Student: The target is a Lactamase_B domain-containing protein from Rhabditida.

Target sequence: MRAARIYRPYRKLSPHIEVWKTPGHTQHDLSVLVHDVASYGTMAIVGDLIPSEALISEKRDALDEESVWDSAIKRQNANLIICMADWIVPGHGQPFRVLPHYRQKAGCTRLLAQRHNAVKI

Starting nanobody: QVQLQESGGGLVQAGGSLRLSCAASGTFDYDLWAGWYRQAPGKQREWVAGILFSGVTFYADFVKGRFTISRDNAKNTVFLQMNSLKPEDTAVYYCNRIVIEGGTLKVPWGKGTQVTVSS

A model of the two together, with the target as the first chain:
């Protein structure tokens, strides 16, 4: 019961602010999406779901050795966030723009199609 | 463990102004968002304004330029300047933050400050 796929936001704080359950690094991780940010679009504040841009732009052994609650669920939830956001505020380091290459690596076409089919009732 | 303290509420006549403050204490690595919300008796809490760490601001439609959110990073304090106040602005005003502490995202809330606008 601790592993959950993200299909819809957990809570809306305002018309622009959504809280999402995004377990992976821990079983209780949250992410926040801020929509319609001038010059930025959708910004996702994710914490250690995505510790840094290096996690998604390049591969390094030290980043892959991070202790996590569930690495498969973390990857799935990180990829979903990458597909929904224009900018990411990571757990560590500077905010960064989501490049088209990052979305290709995350498999956004397939992932968003799976999300649509999984959101039944 | 970030704790928030609102202040600056009180009684003011219609057309007047108040400046609310939301001071953050405790430890955190990043202070990424601050929001102001309000709740009138018998009503649901509604969002008023927000500010990102970048300085980008957001306002609910009913604000119509009367309120301004701002931040003083040196004092870890967020403000809501409320001008041209109306009786319908009467509510308890709450702030929240979105912070990262040790890589963990947290959304602490303050306890609220009463704003009362008399006609």
């Amino acid at each position: 019961m601790r592993a959950a796929r993200i299909y819809r936001p957990y809570r809306k704080l305002s018309p622009h602010i959504e809280v999402w359950k995004t377990p992976g690094h821990t079983q209780h991780d949250l992410s926040v999406l801020v929509h319609d940010v001038a010059s930025y679009g959708t910004m996702a504040i994710v914490g250690d779901l995505i510790p840094s841009e290096a996690l998604i732009s390049e591969k390094r052994d030290a980043l892959d050795e991070e202790s996590v609650w569930d690495s498969a669920i973390k990857r799935q939830n990180a990829n979903l966030i990458i597909c929904m956001a224009d900018w990411i505020v990571p757990g560590h380091g500077q905010p960064f723009r989501v490049l088209p290459h990052y979305r290709q690596k995350a498999g956004c076409t397939r992932l968003l199609a799976q999300r649509h089919n999984a959101v039944k009732i | 463990q970030v704790q928030l303290q609102e202040s600056g509420g009180g009684l003011v006549q219609a057309g007047g102004s108040l400046r609310l403050s939301c001071a953050a204490s405790g430890t955190f690595d990043y202070d990424l968002w601050a929001g102001w919300y309000r709740q009138a008796p018998g009503k649901q809490r509604e969002w008023v304004a927000g500010i990102l760490f970048s300085g980008v601001t957001f306002y609910a439609d009913f604000v119509k330029g009367r309120f301004t959110i701002s931040r003083d990073n040196a004092k870890n304090t967020v403000f809501l300047q409320m001008n041209s106040l109306k009786p319908e602005d009467t509510a308890v005003y709450y702030c929240n933050r979105i912070v990262i502490e040790g890589g963990t995202l947290k959304v602490p809330w303050g306890k609220g400050t009463q704003v009362t606008v008399s006609s």

All structures and binding outcomes here are computed predictions, with no assay behind them.

Numbering sequentially along each chain, the first round makes the binder edits Y30L, L52I, F58D and G103Q. How does it fare?

Tutor: It scores below the starting design, which remains our reference. Before the edits, Leu52 and Phe58 in the binder's CDR2 rest against target Val34 and Val37, with Phe58 also meeting His16. A charged aspartate may suit those greasy valines poorly, but the variant has no reliable pose, and no single edit can be blamed.

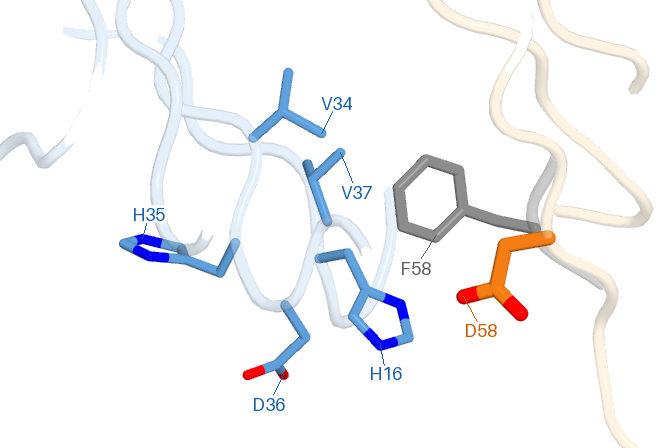
F58D overlaid on the earlier pose, with the old side chain gray, the new one orange and target residues including His16, Val34 and Val37 blue. In every panel, a dashed line is a polar contact in that particular model; some don't hold up in repeat predictions, and the text doesn't count them.

Student: What about L105A alone, in CDR3?

Tutor: That is a predicted loss. Binder Leu105 lies against target Ser31, Val32 and Ile45. The alanine variant cannot be placed with confidence, but a lone methyl group probably covers too little of this largely hydrophobic patch.

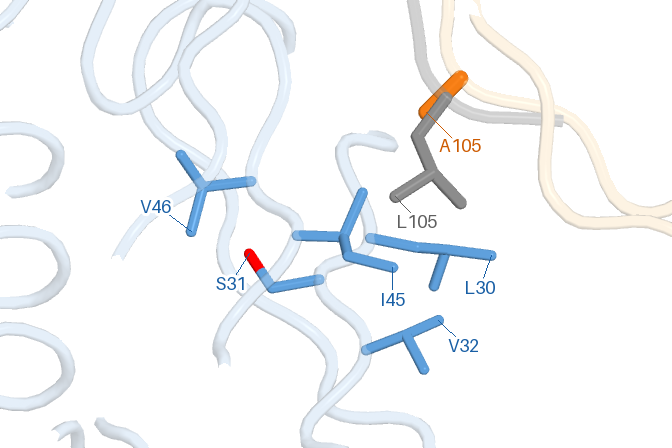
L105A laid onto the earlier pose, beside target Ser31, Val32 and Ile45.

Student: How do Y30W, L52N, I98K and I100L do together?

Tutor: They score below the reference, with no dependable pose. Binder Tyr30 and Ile100 only graze the target to begin with, whereas Leu52 meets target Val34 and Val37, and Ile98 meets Val32. Putting an amide and a charge against those valines is a plausible cost, though neither edit is isolated.

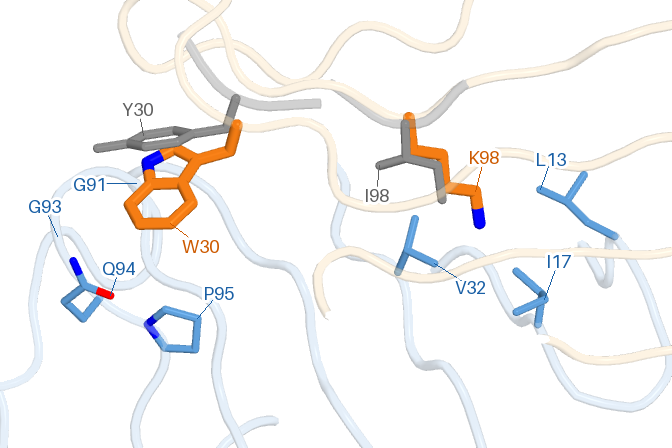
Y30W and I98K on the earlier pose, with target Leu13, Ile17, Val32, Gly91 and Gly93.

Student: And G103R by itself?

Tutor: A predicted loss. Gly103, in the binder's CDR3, makes a backbone-to-backbone hydrogen bond with target Asp48. Arginine might look like a natural partner for that aspartate, but no convincing complex emerges. The loop may depend on glycine's small size or its wider range of backbone angles.

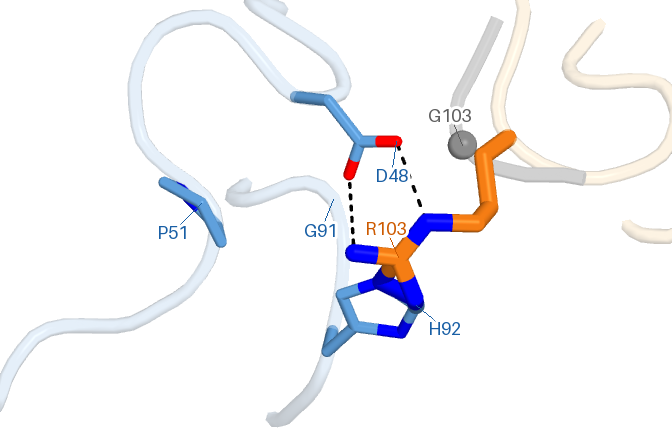
G103R near target Asp48, Pro51, Gly91 and His92.

Student: The next round combines F58S, I100V, G102Y and G103R. What happens?

Tutor: The combination scores below the reference, and its placement is uncertain. Serine removes the binder ring that covers target His16, Val34 and Val37, while the edits at 100 and 102 alter residues with only marginal contact. G103R is already unfavorable alone, so this says little about the other three.

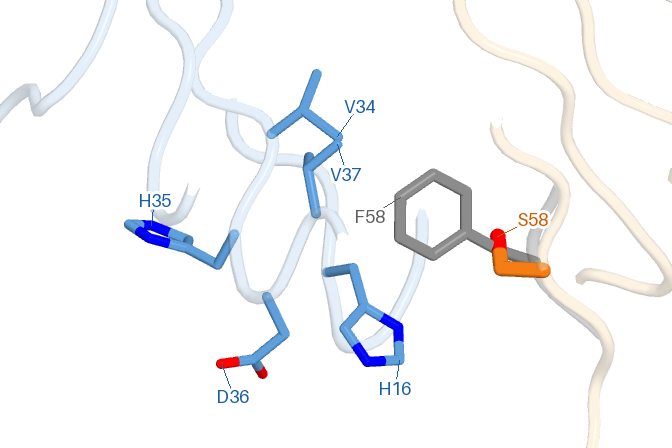
F58S superimposed on the earlier pose, facing target His16, Val34 and Val37.

Student: What does L52M do in CDR2?

Tutor: It brings a predicted loss. Methionine is still hydrophobic, but it is longer and more flexible than leucine, whose branched shape may fit better against target Val34 and Val37. That remains an inference, since the variant lacks a trustworthy pose.

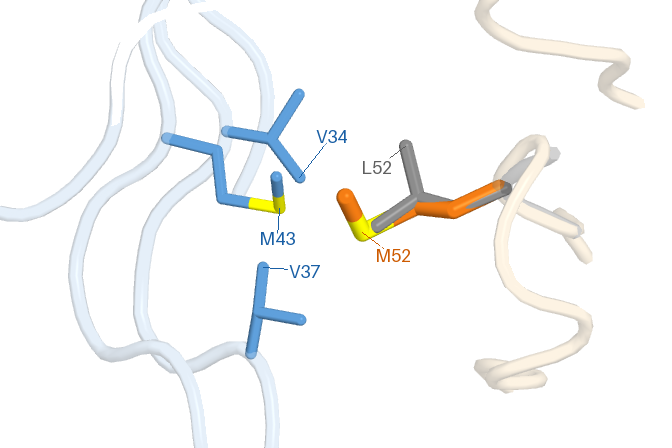
L52M set on the earlier pose, near target Val34, Val37 and Met43.

Student: Back in CDR3, how does L105F compare?

Tutor: It scores below the reference. No reliable pose shows where the ring goes, but it may be too bulky or rigid for the space that binder Leu105 fills beside target Ser31, Val32 and Ile45. Being hydrophobic is apparently not enough here.

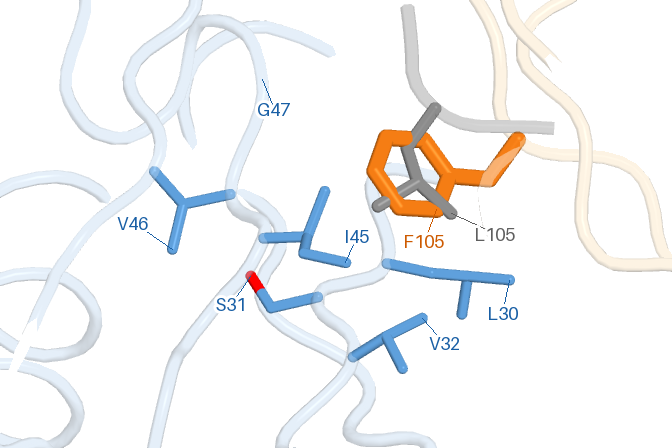
L105F with target Leu30, Ser31, Val32, Ile45 and Val46.

Student: And L105K at the same position?

Tutor: Another predicted loss, again without a settled pose. In leucine's place, lysine would bring a charge next to target Val32 and Ile45, whose side chains offer nothing to replace the water it would shed. That is a likely penalty.

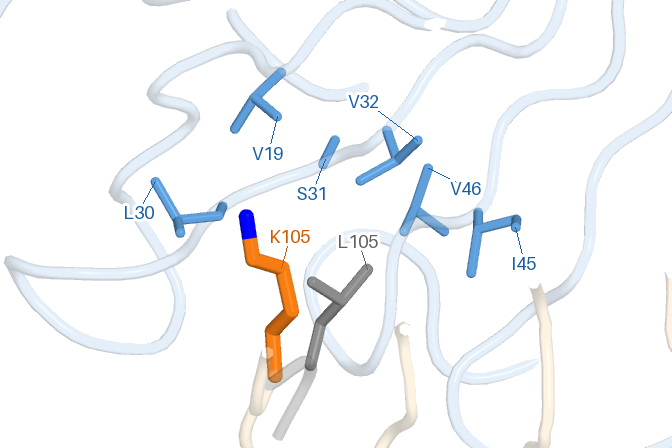
L105K overlaid on the earlier pose, among target Val19, Leu30, Val32 and Ile45.

Student: What comes of Y30V, S54R, F58W and G103D?

Tutor: This set scores below the reference, which is still the starting design. Binder Ser54 has no consistent target contact to lose, but the edits also enlarge the ring facing target His16 and replace the glycine bonded to target Asp48. With the new arrangement unresolved, the contacts cannot tell us which matters.

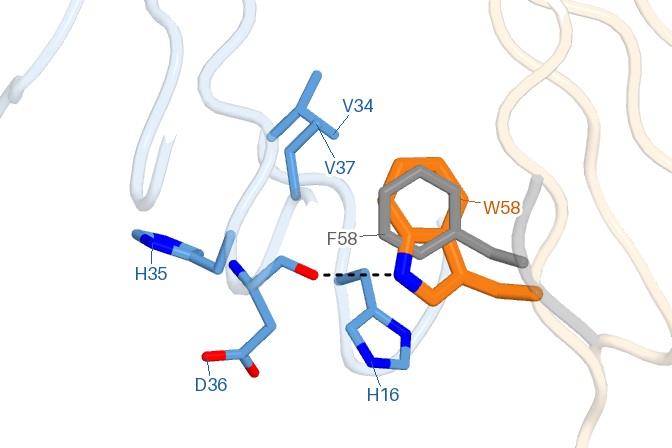
F58W alongside target His16 and Val34 through Val37.

Student: What about L32W, W33Y, F58Y and I98L?

Tutor: They give a large predicted gain, and all four carry forward into the new reference. In CDR1, Trp32 keeps leucine's contacts with target Ile45 and Val89 and extends to Pro95, while Tyr33 stays against target Ile17. Binder Tyr58 retains target His16 but trades packing against Val34 and Val37 for a hydrogen bond to the backbone of Asp36, something its added hydroxyl can supply. Binder Leu98 still meets target Val32.

Neighbors adjust too. Binder Phe53 exchanges target Val89 for Tyr40, binder Ile100 picks up Ile45, and binder Val56 leaves Val37. This round alone cannot divide the credit.

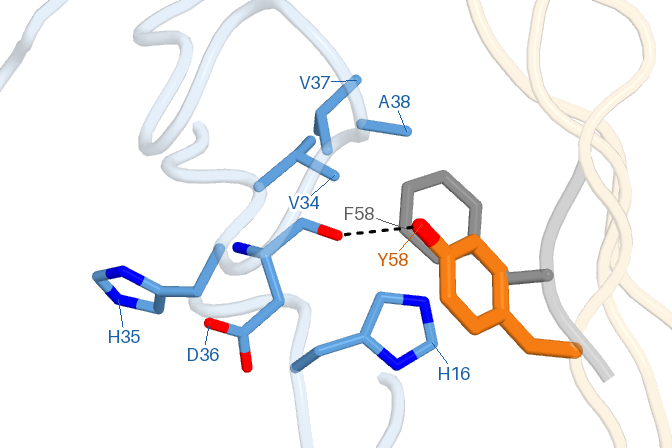
F58Y beside target His16, Val34, Asp36 and Val37.

Student: From that reference, what does G102F do?

Tutor: The prediction is essentially unchanged, so the edit is not kept. Binder Gly102 only brushes target Asp48 and His92, and phenylalanine only brushes Asp48. The ring seems to be tolerated without finding a useful surface.

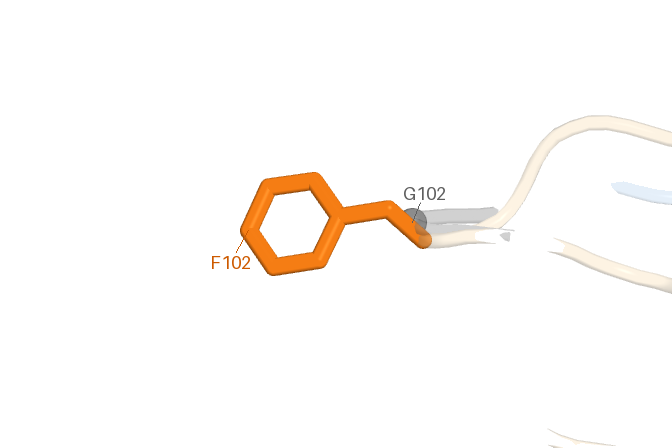
G102F, with no target residue near enough to be drawn.

Student: How about W32I, Y33E, G102Y and G103N?

Tutor: That design scores far below the reference and has no credible pose. It removes the CDR1 rings, Trp32 from target Ile45, Val89 and Pro95, and Tyr33 from target Ile17, where glutamate would put a charge against hydrocarbon. It also replaces binder Gly103. Any of these could contribute.

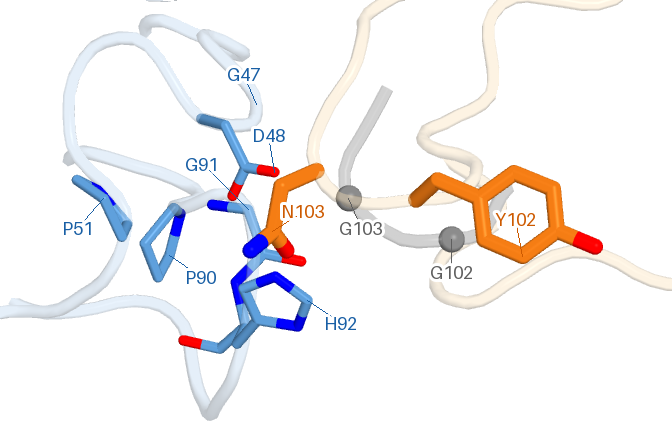
G103N and G102Y laid onto the earlier pose, near target Gly47, Asp48 and His92.

Student: And the round with Y33L, Y58Q, G103Q and L105M?

Tutor: A large predicted loss, although many contacts survive. Binder Leu33 still touches target Ile17. Binder Gln58 keeps target His16 and bonds to the backbone of His35 instead of Asp36, while binder Met105 swaps target Leu30 for Val46.

Binder Gln103 leans on target Asp48 but lacks glycine's backbone hydrogen bond. Elsewhere, binder Phe53 loses target Tyr40, and target Ile45 contacts binder Leu98 in place of Ile100. The missing bond and aromatic rings are reasonable suspects, but their effects cannot be separated.

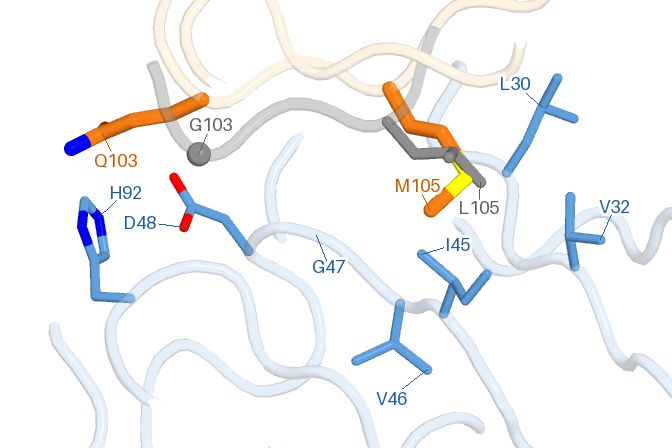
L105M and G103Q with target Val32, Ile45, Val46 and Asp48.

Student: What happens with W32L alone, restoring the starting residue?

Tutor: It scores far below the reference. Leucine still reaches target Ile45 and Val89 but loses Pro95, and binder Phe53 parts from target Tyr40. This isolates Trp32 as important to the reference's predicted binding. Its broad ring probably spans the patch more fully and may help position Phe53.

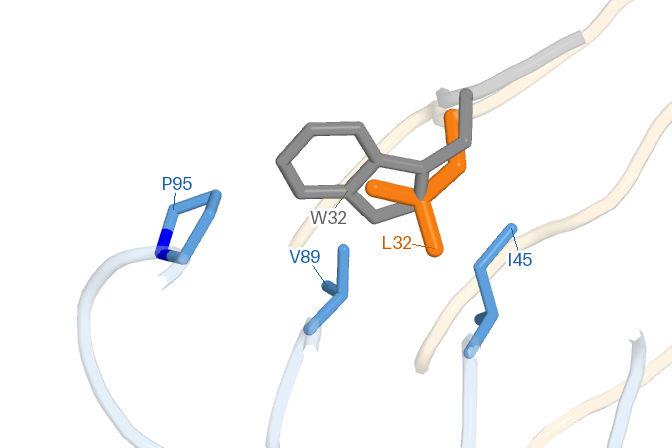
W32L facing target Ile45, Val89 and Pro95.

Student: And L98I, which also restores a starting residue?

Tutor: That scores above the reference and replaces it. Binder Leu98 contacts target Val32, whereas Ile98 now contacts both Val32 and Ile45. The two are isomers, so the position of the branch seems to matter. The earlier four-edit gain may thus have come despite I98L, which shows why grouped edits are worth testing singly.

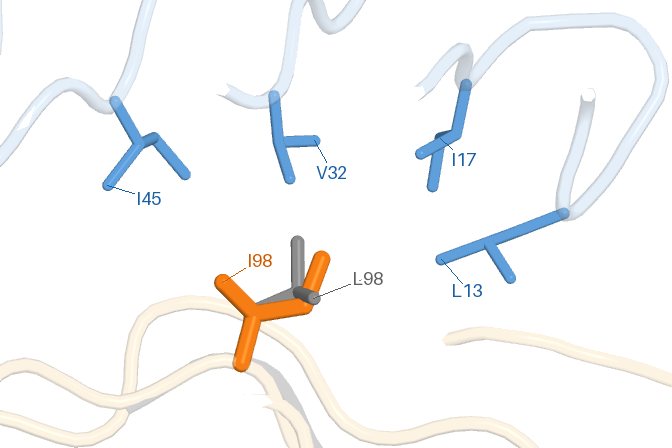
L98I among target Leu13, Ile17, Val32 and Ile45.

Student: With Ile98 in place, what does L105V do?

Tutor: It yields a predicted gain and joins the reference. Binder Leu105 lies against target Ser31, Val32 and Ile45; valine keeps Ile45, gives up the other two and adds Val46. Since alanine, phenylalanine and lysine each lose in the starting design, a compact, branched hydrophobic side chain may fit best, though the contacts alone do not explain why this exchange helps.

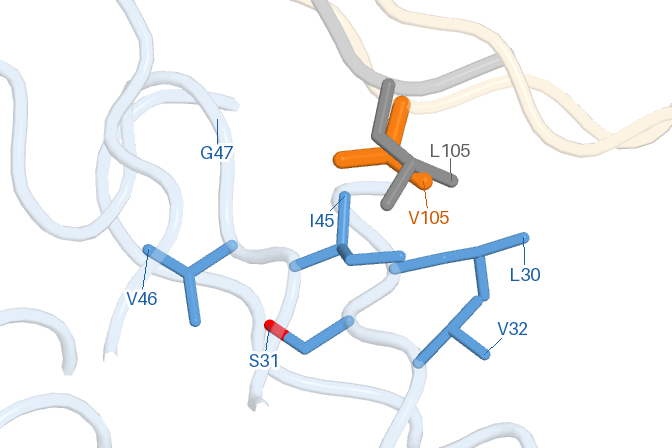
L105V next to target Ser31, Val32, Ile45 and Val46.

Student: How does G103L fare?

Tutor: It is a large predicted loss, so glycine stays. Binder Leu103 preserves the backbone hydrogen bond with target Asp48 and even adds packing against Asp48 and His92, so the contacts do not account for the result. A side chain here may strain or crowd the loop, which would fit the losses in every variant that replaces Gly103.

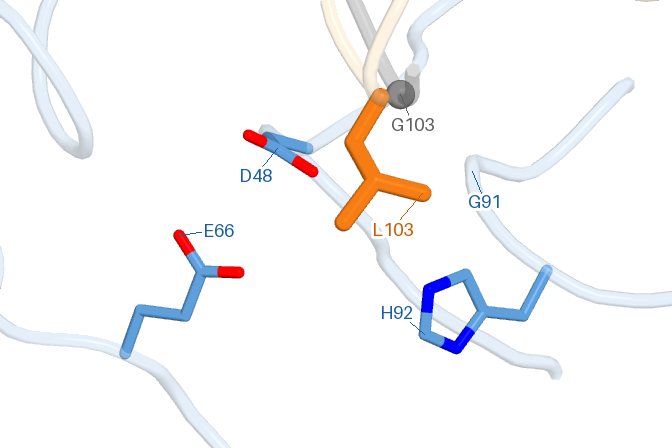
G103L with target Asp48, Glu66, Gly91 and His92.

Student: Which design comes out best overall?

Tutor: The one carrying L32W, W33Y, F58Y and L105V. It scores far above the start, and its interface is predicted with confidence.

Final sequence: QVQLQESGGGLVQAGGSLRLSCAASGTFDYDWYAGWYRQAPGKQREWVAGILFSGVTYYADFVKGRFTISRDNAKNTVFLQMNSLKPEDTAVYYCNRIVIEGGTVKVPWGKGTQVTVSS

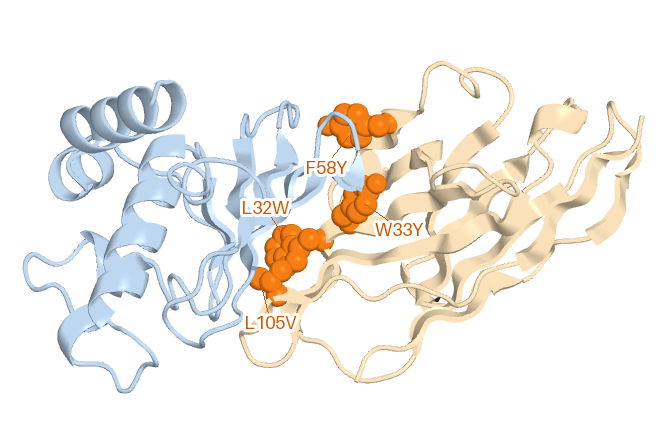
The whole final complex, with the target pale blue, the binder pale orange and side chains that differ from the start as orange spheres.

Student: So what does this target want from a binder?

Tutor: The predictions favor closely fitted hydrophobic side chains, especially around target Ile45. On the binder, that means a broad tryptophan at 32, reaching target Val89 and Pro95 as well, with isoleucine at 98 and valine at 105. Single edits support each of these, and also favor leucine over methionine at 52, against target Val34 and Val37.

Other contacts belong to the best model without being tested singly. Binder Tyr33 covers target Ile17, Phe53 meets Tyr40 and Met43, Ile100 adds to the cover of Ile45, and Tyr58 rests on His16 while bonding to the Asp36 backbone. From the framework, Tyr37 touches target Leu13 and bonds to its backbone, and Trp47 lies against target Ser14 and Pro15.

The predictions also favor keeping binder Gly103, paired with the backbone of target Asp48, and show no benefit from a phenylalanine at 102. They argue against shrinking Trp32, giving position 103 a side chain, or making 105 tiny, aromatic or positively charged.